A binder for this site on the TtsA-like glycoside hydrolase family 108 domain-containing protein, from the Cyanobacteriota/Melainabacteria group, has to cover a surface where lysines and acidic residues lie among aromatic and aliphatic side chains. The chemical problem is to bury the nonpolar parts without stranding the charges. Every structure and outcome here is a computer prediction, and none is a laboratory measurement.

The target sequence: MANYNDYIKMLNFILNMEGGYVNNSFDKGGETNKGITKITYDNYRKSKNLPLKSVKNIDNSEIQEIYYNNYYIASGANNIDDPKLALYVFDTAVNMGVSVAKKLLQESNGDINEYEKLRREKYQKYVNFDASQGRFLQGWNNRVDKLKLYAL

The starting design, a 70-residue minibinder: QSIEEDIEEEKAALAEIQAMADNATTLEELKDAKAKLYALVRSSNDPDEQLFEDMKEEKKIIEAKIKALQ

Predicted complex (target, then binder):
Amino acid sequence: MANYNDYIKMLNFILNMEGGYVNNSFDKGGETNKGITKITYDNYRKSKNLPLKSVKNIDNSEIQEIYYNNYYIASGANNIDDPKLALYVFDTAVNMGVSVAKKLLQESNGDINEYEKLRREKYQKYVNFDASQGRFLQGWNNRVDKLKLYAL
Amino acid sequence: QSIEEDIEEEKAALAEIQAMADNATTLEELKDAKAKLYALVRSSNDPDEQLFEDMKEEKKIIEAKIKALQ
Repeated sequence: MANYNDYIKMLNFILNMEGGYVNNSFDKGGETNKGITKITYDNYRKSKNLPLKSVKNIDNSEIQEIYYNNYYIASGANNIDDPKLALYVFDTAVNMGVSVAKKLLQESNGDINEYEKLRREKYQKYVNFDASQGRFLQGWNNRVDKLKLYAL
Repeated sequence: QSIEEDIEEEKAALAEIQAMADNATTLEELKDAKAKLYALVRSSNDPDEQLFEDMKEEKKIIEAKIKALQ
């Protein structure tokens, strides 16, 4: 199935950027693995009527289902004919939130170059709000550069 | 959702944060208000320039209150 295979390629690219297991006892979100927080994973397990389980031990099939429903479908990336724009929307949903990803799609009028420009401008807005976030700007723009160069 | 609806939602969210900061008497309460403000900025669709400036002003207010308690 070409659409699902494209989703899996996009997901694998995104997961390489999200990092692995982290447990931060000072963060209310706590444990994170493959970009999935303990809170997100607990909600997923509850929705399946399954006992809670450490996100350290999350299965690949659970990761695929969570990202599919919570980001890919929720952002509307599944409805985008251009697979590169779908990737941009999906990654933006993961990195910046589903609401931002959908608004940028609306504001760009589906133009992939405008979408990229608006995402970079949004990162600059974070720095304009708090100059100390300037230390993250290169990493954020590097992520966009990687998306631009990625071949599906 | 329209730009006008985004403005009204974000104004309401900011007003809640302002009330949290105005009523806060502890460092923990002020840090919670600050965290909510940063979350609002990150999620904002930037629908209005004056609203963005109001968010920056609220940051200054919260930070000043935090400094006064330290």

At the outset, the binder's second and third helices gather around the target's Phe129, while the loop between them lies by the target's Lys103, Lys122 and Lys125. Each variant makes one replacement in the binder and is compared with the baseline, the best design up to that point.

With lysine 59 to arginine, in the third helix, predicted affinity falls. The lysine rests against the target's Phe129. Arginine keeps that contact, adds a hydrogen bond to its backbone and reaches the neighbouring Asp130. Farther away, however, the binder's Asp46 and Val41 lose their bonds to the target's Lys122, though other contacts form. The local gain may come at the price of a poorer overall fit, and the lysine stays.

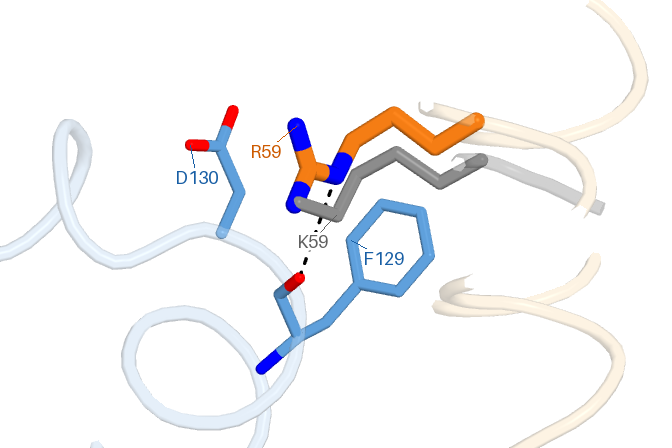
Lysine 59 to arginine beside the target's Phe129 and Asp130, with the old side chain gray, the new one orange and target residues blue. Throughout, dashed lines are the polar contacts of just the one model drawn; the text goes by what most predictions agree on, which may be fewer bonds.

Aspartate 46 to asparagine, in the loop, is expected to hurt. The aspartate forms a salt bridge with the target's Lys122 and leans on Lys125, whereas asparagine only grazes Lys125. The binder's Asn45 picks up a hydrogen bond to Lys122, but Val41 loses its own. Since aspartate and asparagine are nearly the same shape, the missing charge is the likely cause.

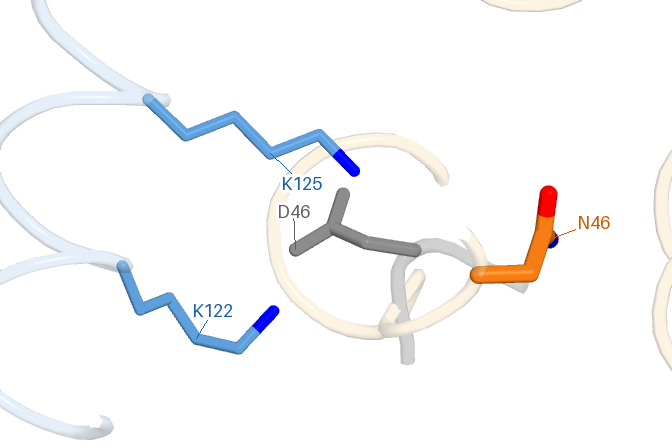
Aspartate 46 to asparagine, with the target's Lys122 and Lys125.

Changing phenylalanine 52 to leucine, in the third helix, makes predicted affinity fall sharply. The ring lies against the target's Lys125, Asn128 and Phe129, and with leucine the binder can no longer be placed reliably. Hydrophobicity alone seems insufficient here, perhaps because a smaller, branched side chain cannot cover what a flat ring does.

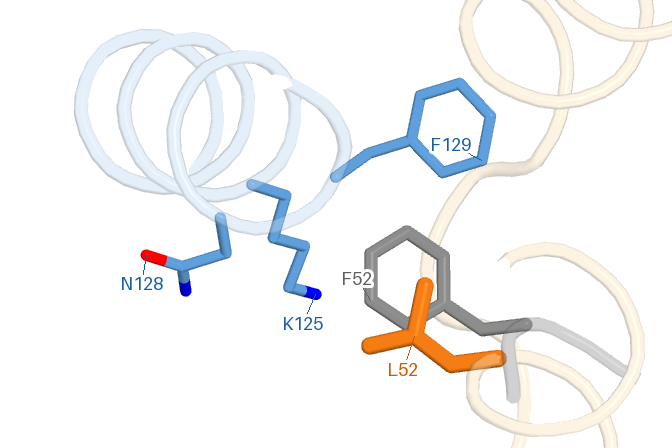
Phenylalanine 52 to leucine, with the target's Lys125, Asn128 and Phe129.

Asparagine 45 to threonine, in the loop, is expected to help. Both residues sit against the target's Lys103, and the only addition is closer packing of the binder's Asp46 on the target's Lys122. The contacts explain little, though threonine's branched side chain may steady the loop and offer the lysine's carbon chain more nonpolar surface. Thr45 enters the baseline.

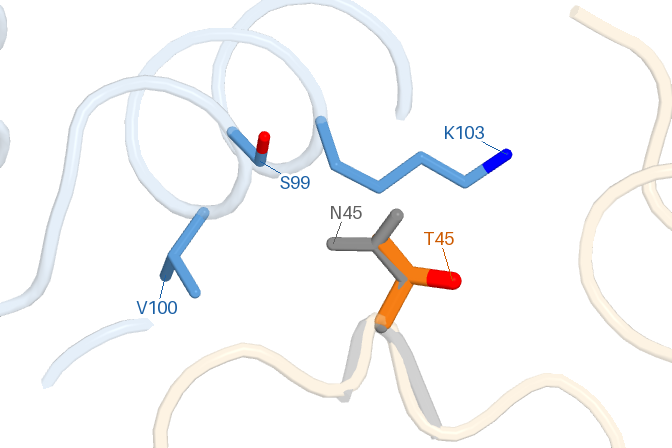
Asparagine 45 to threonine, with the target's Ser99, Val100 and Lys103.

For aspartate 6 to leucine, in the first helix, predicted affinity rises. A salt bridge with the target's Lys103 gives way to a faint touch on the same residue. Elsewhere, the backbones of the binder's Gln1 and Ser43 gain hydrogen bonds to the target's Gln106 and Lys103, respectively, and the binder's Val41 meets the target's Tyr126, while a few other contacts lapse. The benefit may come from how the binder settles as a whole, since leucine itself does little at the interface. Leu6 is carried forward with Thr45.

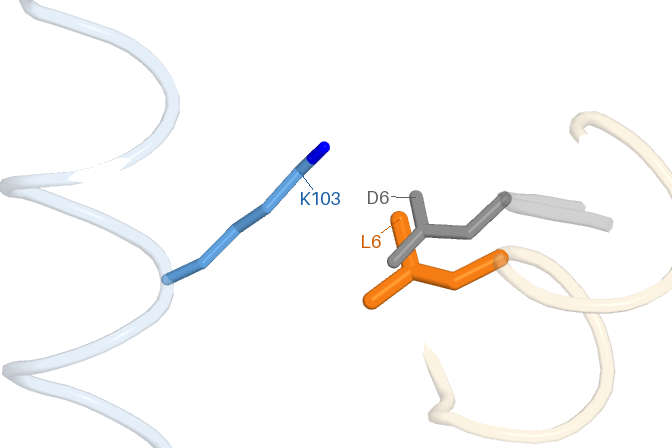
Aspartate 6 to leucine, with the target's Lys103.

Tyrosine 38 to lysine, in the second helix, is expected to hurt badly. Tyrosine packs against the target's Phe129 and Asp130 and hydrogen-bonds to the latter. Lysine might seem a natural partner for that aspartate, yet it only brushes Asp130 and Tyr126. A flexible charged chain apparently cannot replace a ring that provides both broad packing and a well-placed polar group.

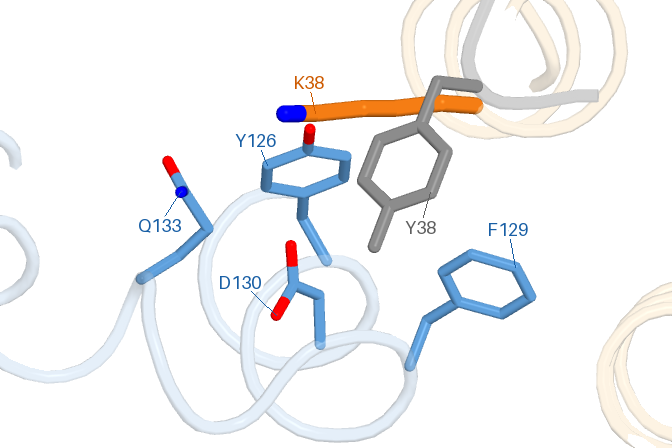
Tyrosine 38 to lysine, with the target's Tyr126, Phe129, Asp130 and Gln133.

After arginine 42 to valine, also in the second helix, predicted affinity falls steeply. In the baseline, the arginine makes only glancing contact with the target's Met96, Val100, Lys122 and Tyr126, but the valine variant has no dependable binding arrangement. Such light contacts do not explain so large an effect. Arginine's reach or polar tip may matter, and valine is also less comfortable in a helix.

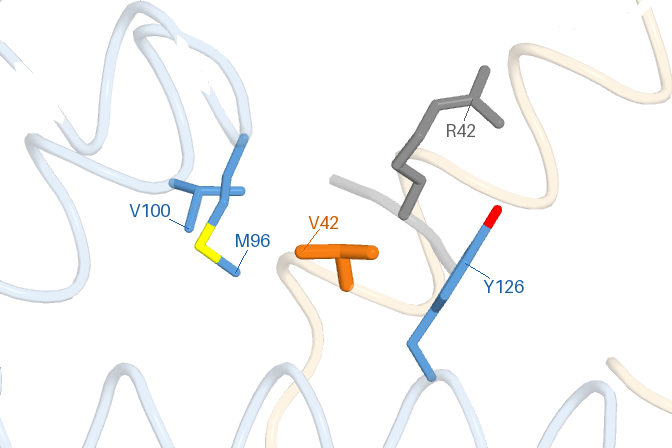
Arginine 42 to valine, with the target's Met96, Val100 and Tyr126.

Phenylalanine 52 to lysine is expected to hurt severely. The ring's packing on the target's Lys125, Asn128 and Phe129 is given up, and no credible complex emerges. Lysine has length but no flat face, and it would bring a positive charge close to the target's Lys125.

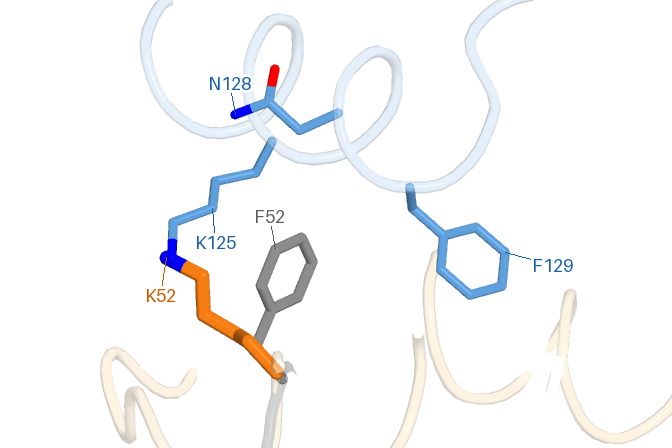
Phenylalanine 52 to lysine, laid onto the baseline's pose, with the target's Lys125, Asn128 and Phe129.

Phenylalanine 52 to arginine brings a large fall in predicted affinity. Arginine has a planar end that can stack on aromatic rings, yet the binder's position again becomes uncertain. Charge cannot be the whole explanation at this position, because neutral leucine fares similarly. What all these replacements lack is the aromatic ring.

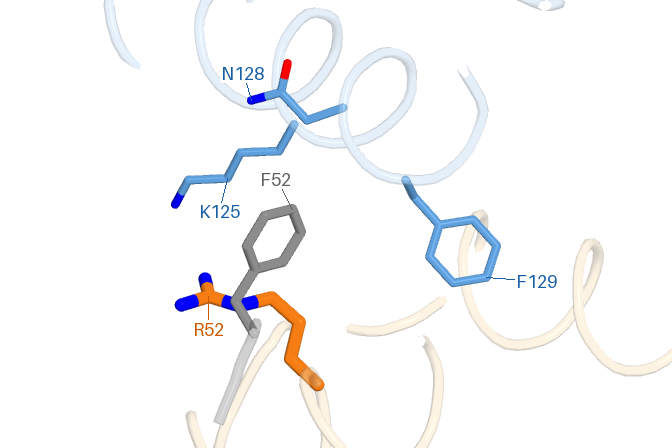
Phenylalanine 52 to arginine, with the target's Lys125, Asn128 and Phe129.

Glutamate 49 to glutamine, in the third helix, leaves predicted affinity essentially unchanged. The salt bridge with the target's Lys125 becomes a hydrogen bond to the same residue. A neutral polar partner therefore seems adequate here, in contrast to binder position 46. With nothing gained, the baseline keeps its glutamate.

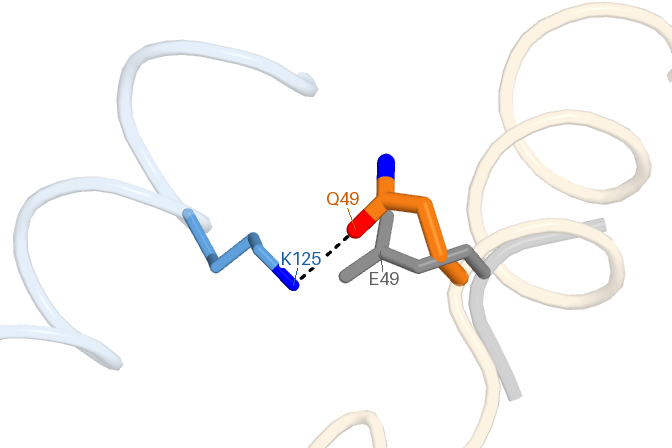
Glutamate 49 to glutamine, with the target's Lys125.

When the replacement is threonine 45 to tyrosine, predicted affinity falls a long way. In the current baseline, threonine nestles against the target's Lys103, Leu104 and Glu107 and hydrogen-bonds to Glu107. Tyrosine still touches Lys103 and Glu107, but loses both the hydrogen bond and the Leu104 contact. The ring is probably too bulky for this spot, with its hydroxyl too far out to do threonine's job.

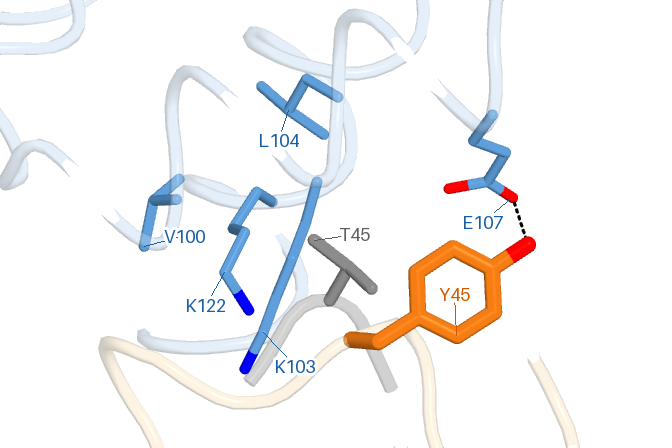
Threonine 45 to tyrosine, with the target's Val100, Lys103, Leu104, Glu107 and Lys122.

Arginine 42 to methionine is expected to hurt greatly. Methionine packs more firmly than arginine on the target's Met96, Lys122 and Tyr126, and its backbone bonds to Lys122. Meanwhile the binder's Val41 loses its hold on the target's Lys122 and Tyr126, and the binder's Gln1 lets go of the target's Gln106. Methionine is long and suits a helix, so valine's shortness and branching cannot be the common explanation. Both lack arginine's charged, polar end, although the contacts do not reveal its role.

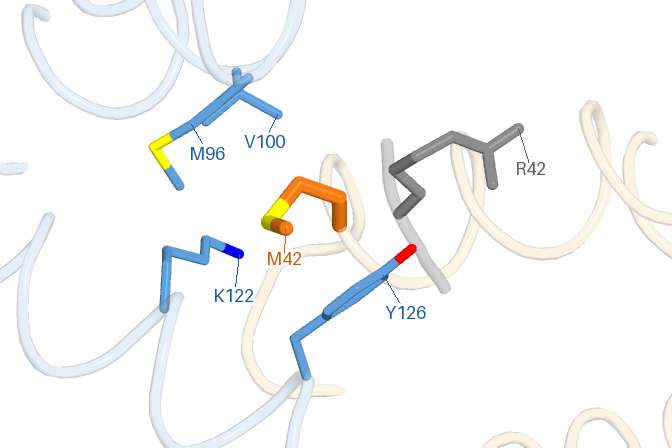
Arginine 42 to methionine, with the target's Met96, Val100, Lys122 and Tyr126.

With glutamate 49 to proline, predicted affinity falls. The salt bridge with the target's Lys125 disappears, and proline makes no lasting contact in its place. The binder's Thr45 also slips off the target's Leu104. Given that glutamine is tolerated, the likely costs are the loss of a polar partner for the lysine and proline's constraint on the backbone near the loop.

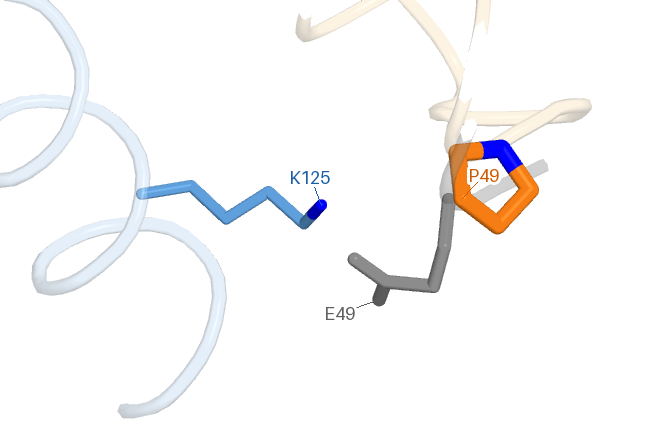
Glutamate 49 to proline, with the target's Lys125.

Leucine 6 to tryptophan is expected to help. Where leucine just reaches the target's Lys103, the indole ring spreads across Lys103, Gln106 and Glu107. These residues have polar tips but carbon-rich stems, which plausibly give a broad ring somewhere to lie. The binder's Lys59 also gains contact with the target's Asp130. Trp6 joins Thr45 in the baseline.

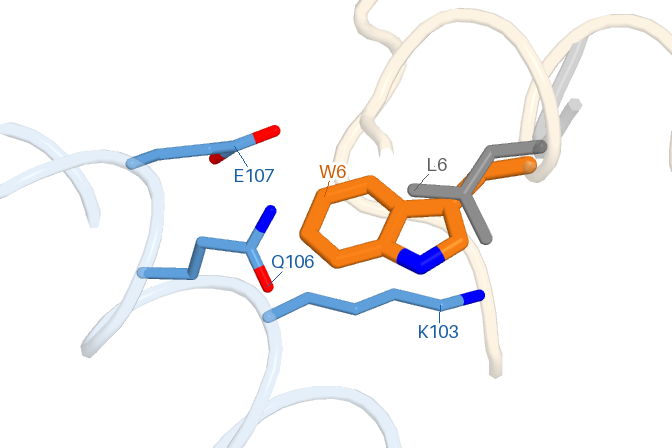
Leucine 6 to tryptophan, with the target's Lys103, Gln106 and Glu107.

On changing tryptophan 6 to glutamate, predicted affinity falls. Glutamate forms a salt bridge with the target's Lys103 but gives up the ring's wider coverage. The binder's Glu10 loses its own bridge to that lysine, so the new pairing may merely displace an existing one. Together with the original aspartate, this suggests that an acid is a poorer use of position 6 than a large nonpolar surface. Tryptophan stays.

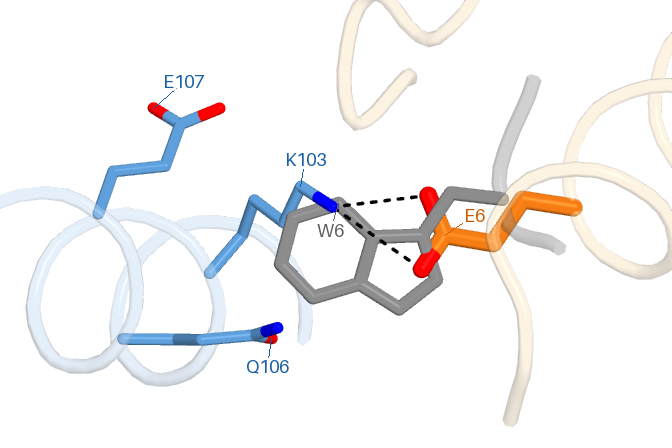
Tryptophan 6 to glutamate, with the target's Lys103, Gln106 and Glu107.

Lysine 59 to valine is expected to hurt a great deal. In this baseline, lysine lies along the target's Phe129 and Asp130 and hydrogen-bonds to the Phe129 backbone. Valine retains only the packing on Phe129, which suggests that reach and a hydrogen-bond donor matter. Arginine offers both and still lowers predicted affinity in the starting design, so lysine's particular shape probably counts too.

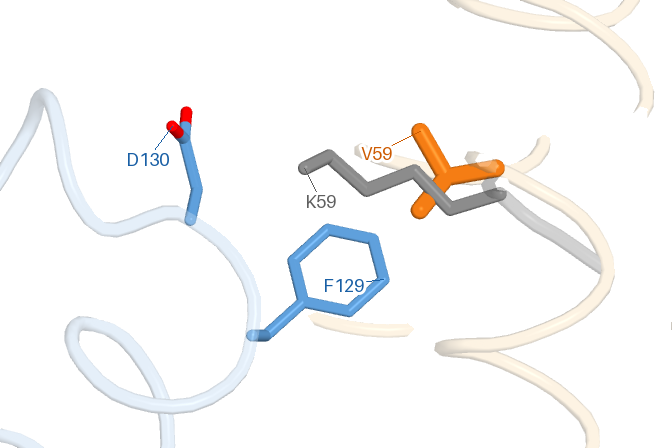
Lysine 59 to valine, with the target's Phe129 and Asp130.

For lysine 56 to aspartate, in the third helix, the fall in predicted affinity is large. Lysine rests on the target's Phe129, which the short aspartate scarcely reaches. The binder's Tyr38 also loses its hydrogen bond to the target's Asp130, its Glu49 the bridge to the target's Lys125, and its Phe52 the contact with the target's Asn128. Lost packing, reversed charge and a less stable helix could all contribute, and this variant cannot separate them.

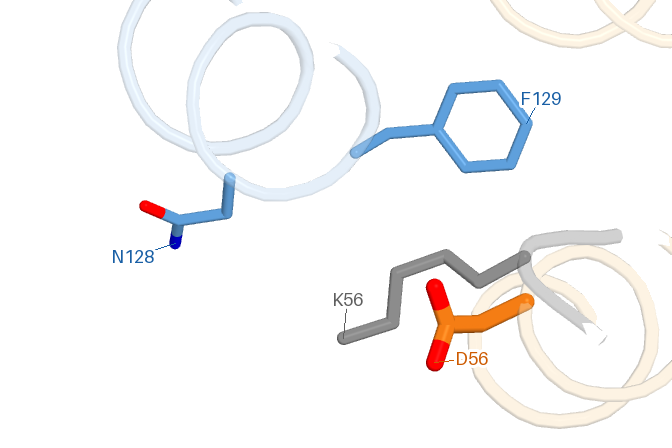
Lysine 56 to aspartate, with the target's Asn128 and Phe129.

Glutamate 10 to alanine, in the first helix, is expected to hurt. Glutamate forms a salt bridge with the target's Lys103, while alanine has no steady contact. A new backbone hydrogen bond from the binder's Asp46 to the target's Lys125 apparently does not compensate. The lysine seems best served by an acid at position 10 alongside the ring at position 6.

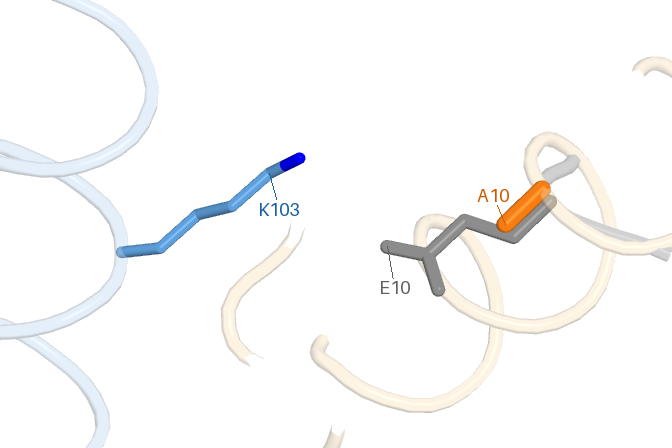
Glutamate 10 to alanine, with the target's Lys103.

The best design overall carries asparagine 45 to threonine and aspartate 6 to tryptophan, the latter by way of leucine. Its predicted affinity is far above that of the starting design, and its interface is modelled with confidence.

The final sequence: QSIEEWIEEEKAALAEIQAMADNATTLEELKDAKAKLYALVRSSTDPDEQLFEDMKEEKKIIEAKIKALQ

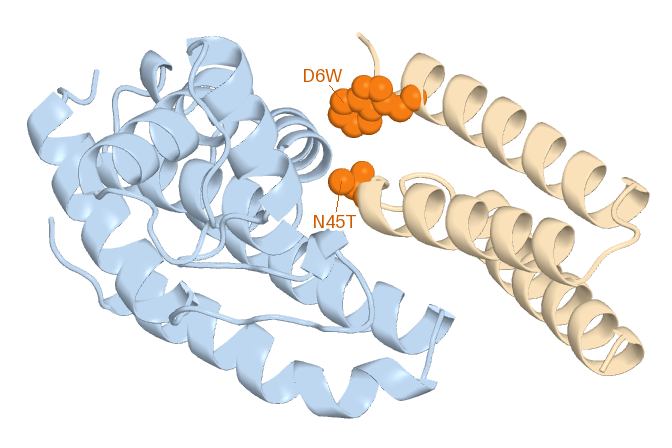
The whole final complex, with the target pale blue, the binder pale orange and the side chains that differ from the start as orange spheres.

The predictions favor a binder that encloses the target's Phe129. Aromatic rings at binder positions 38 and 52 and lysines at 56 and 59 carry this part of the interface, alongside Leu37 and Val41, which remain untested. Binder position 42 favors arginine over either nonpolar alternative tried, despite its modest contacts.

Along the rest of the site, the predictions favor an acid at binder position 46 for the target's Lys122, an acid at 10 for its Lys103, and either glutamate or glutamine at 49 for its Lys125. The target's surface around Lys103 and Glu107 suits a small, hydroxyl-bearing threonine at binder position 45 and a broad tryptophan at 6. The changes to avoid are removing the rings at 38 and 52, shortening the lysines at 56 and 59 or swapping the latter for arginine, and placing bulk at 45, proline at 49 or an acid at 6. An added local contact is no assurance of better predicted binding, especially when neighbouring residues lose theirs.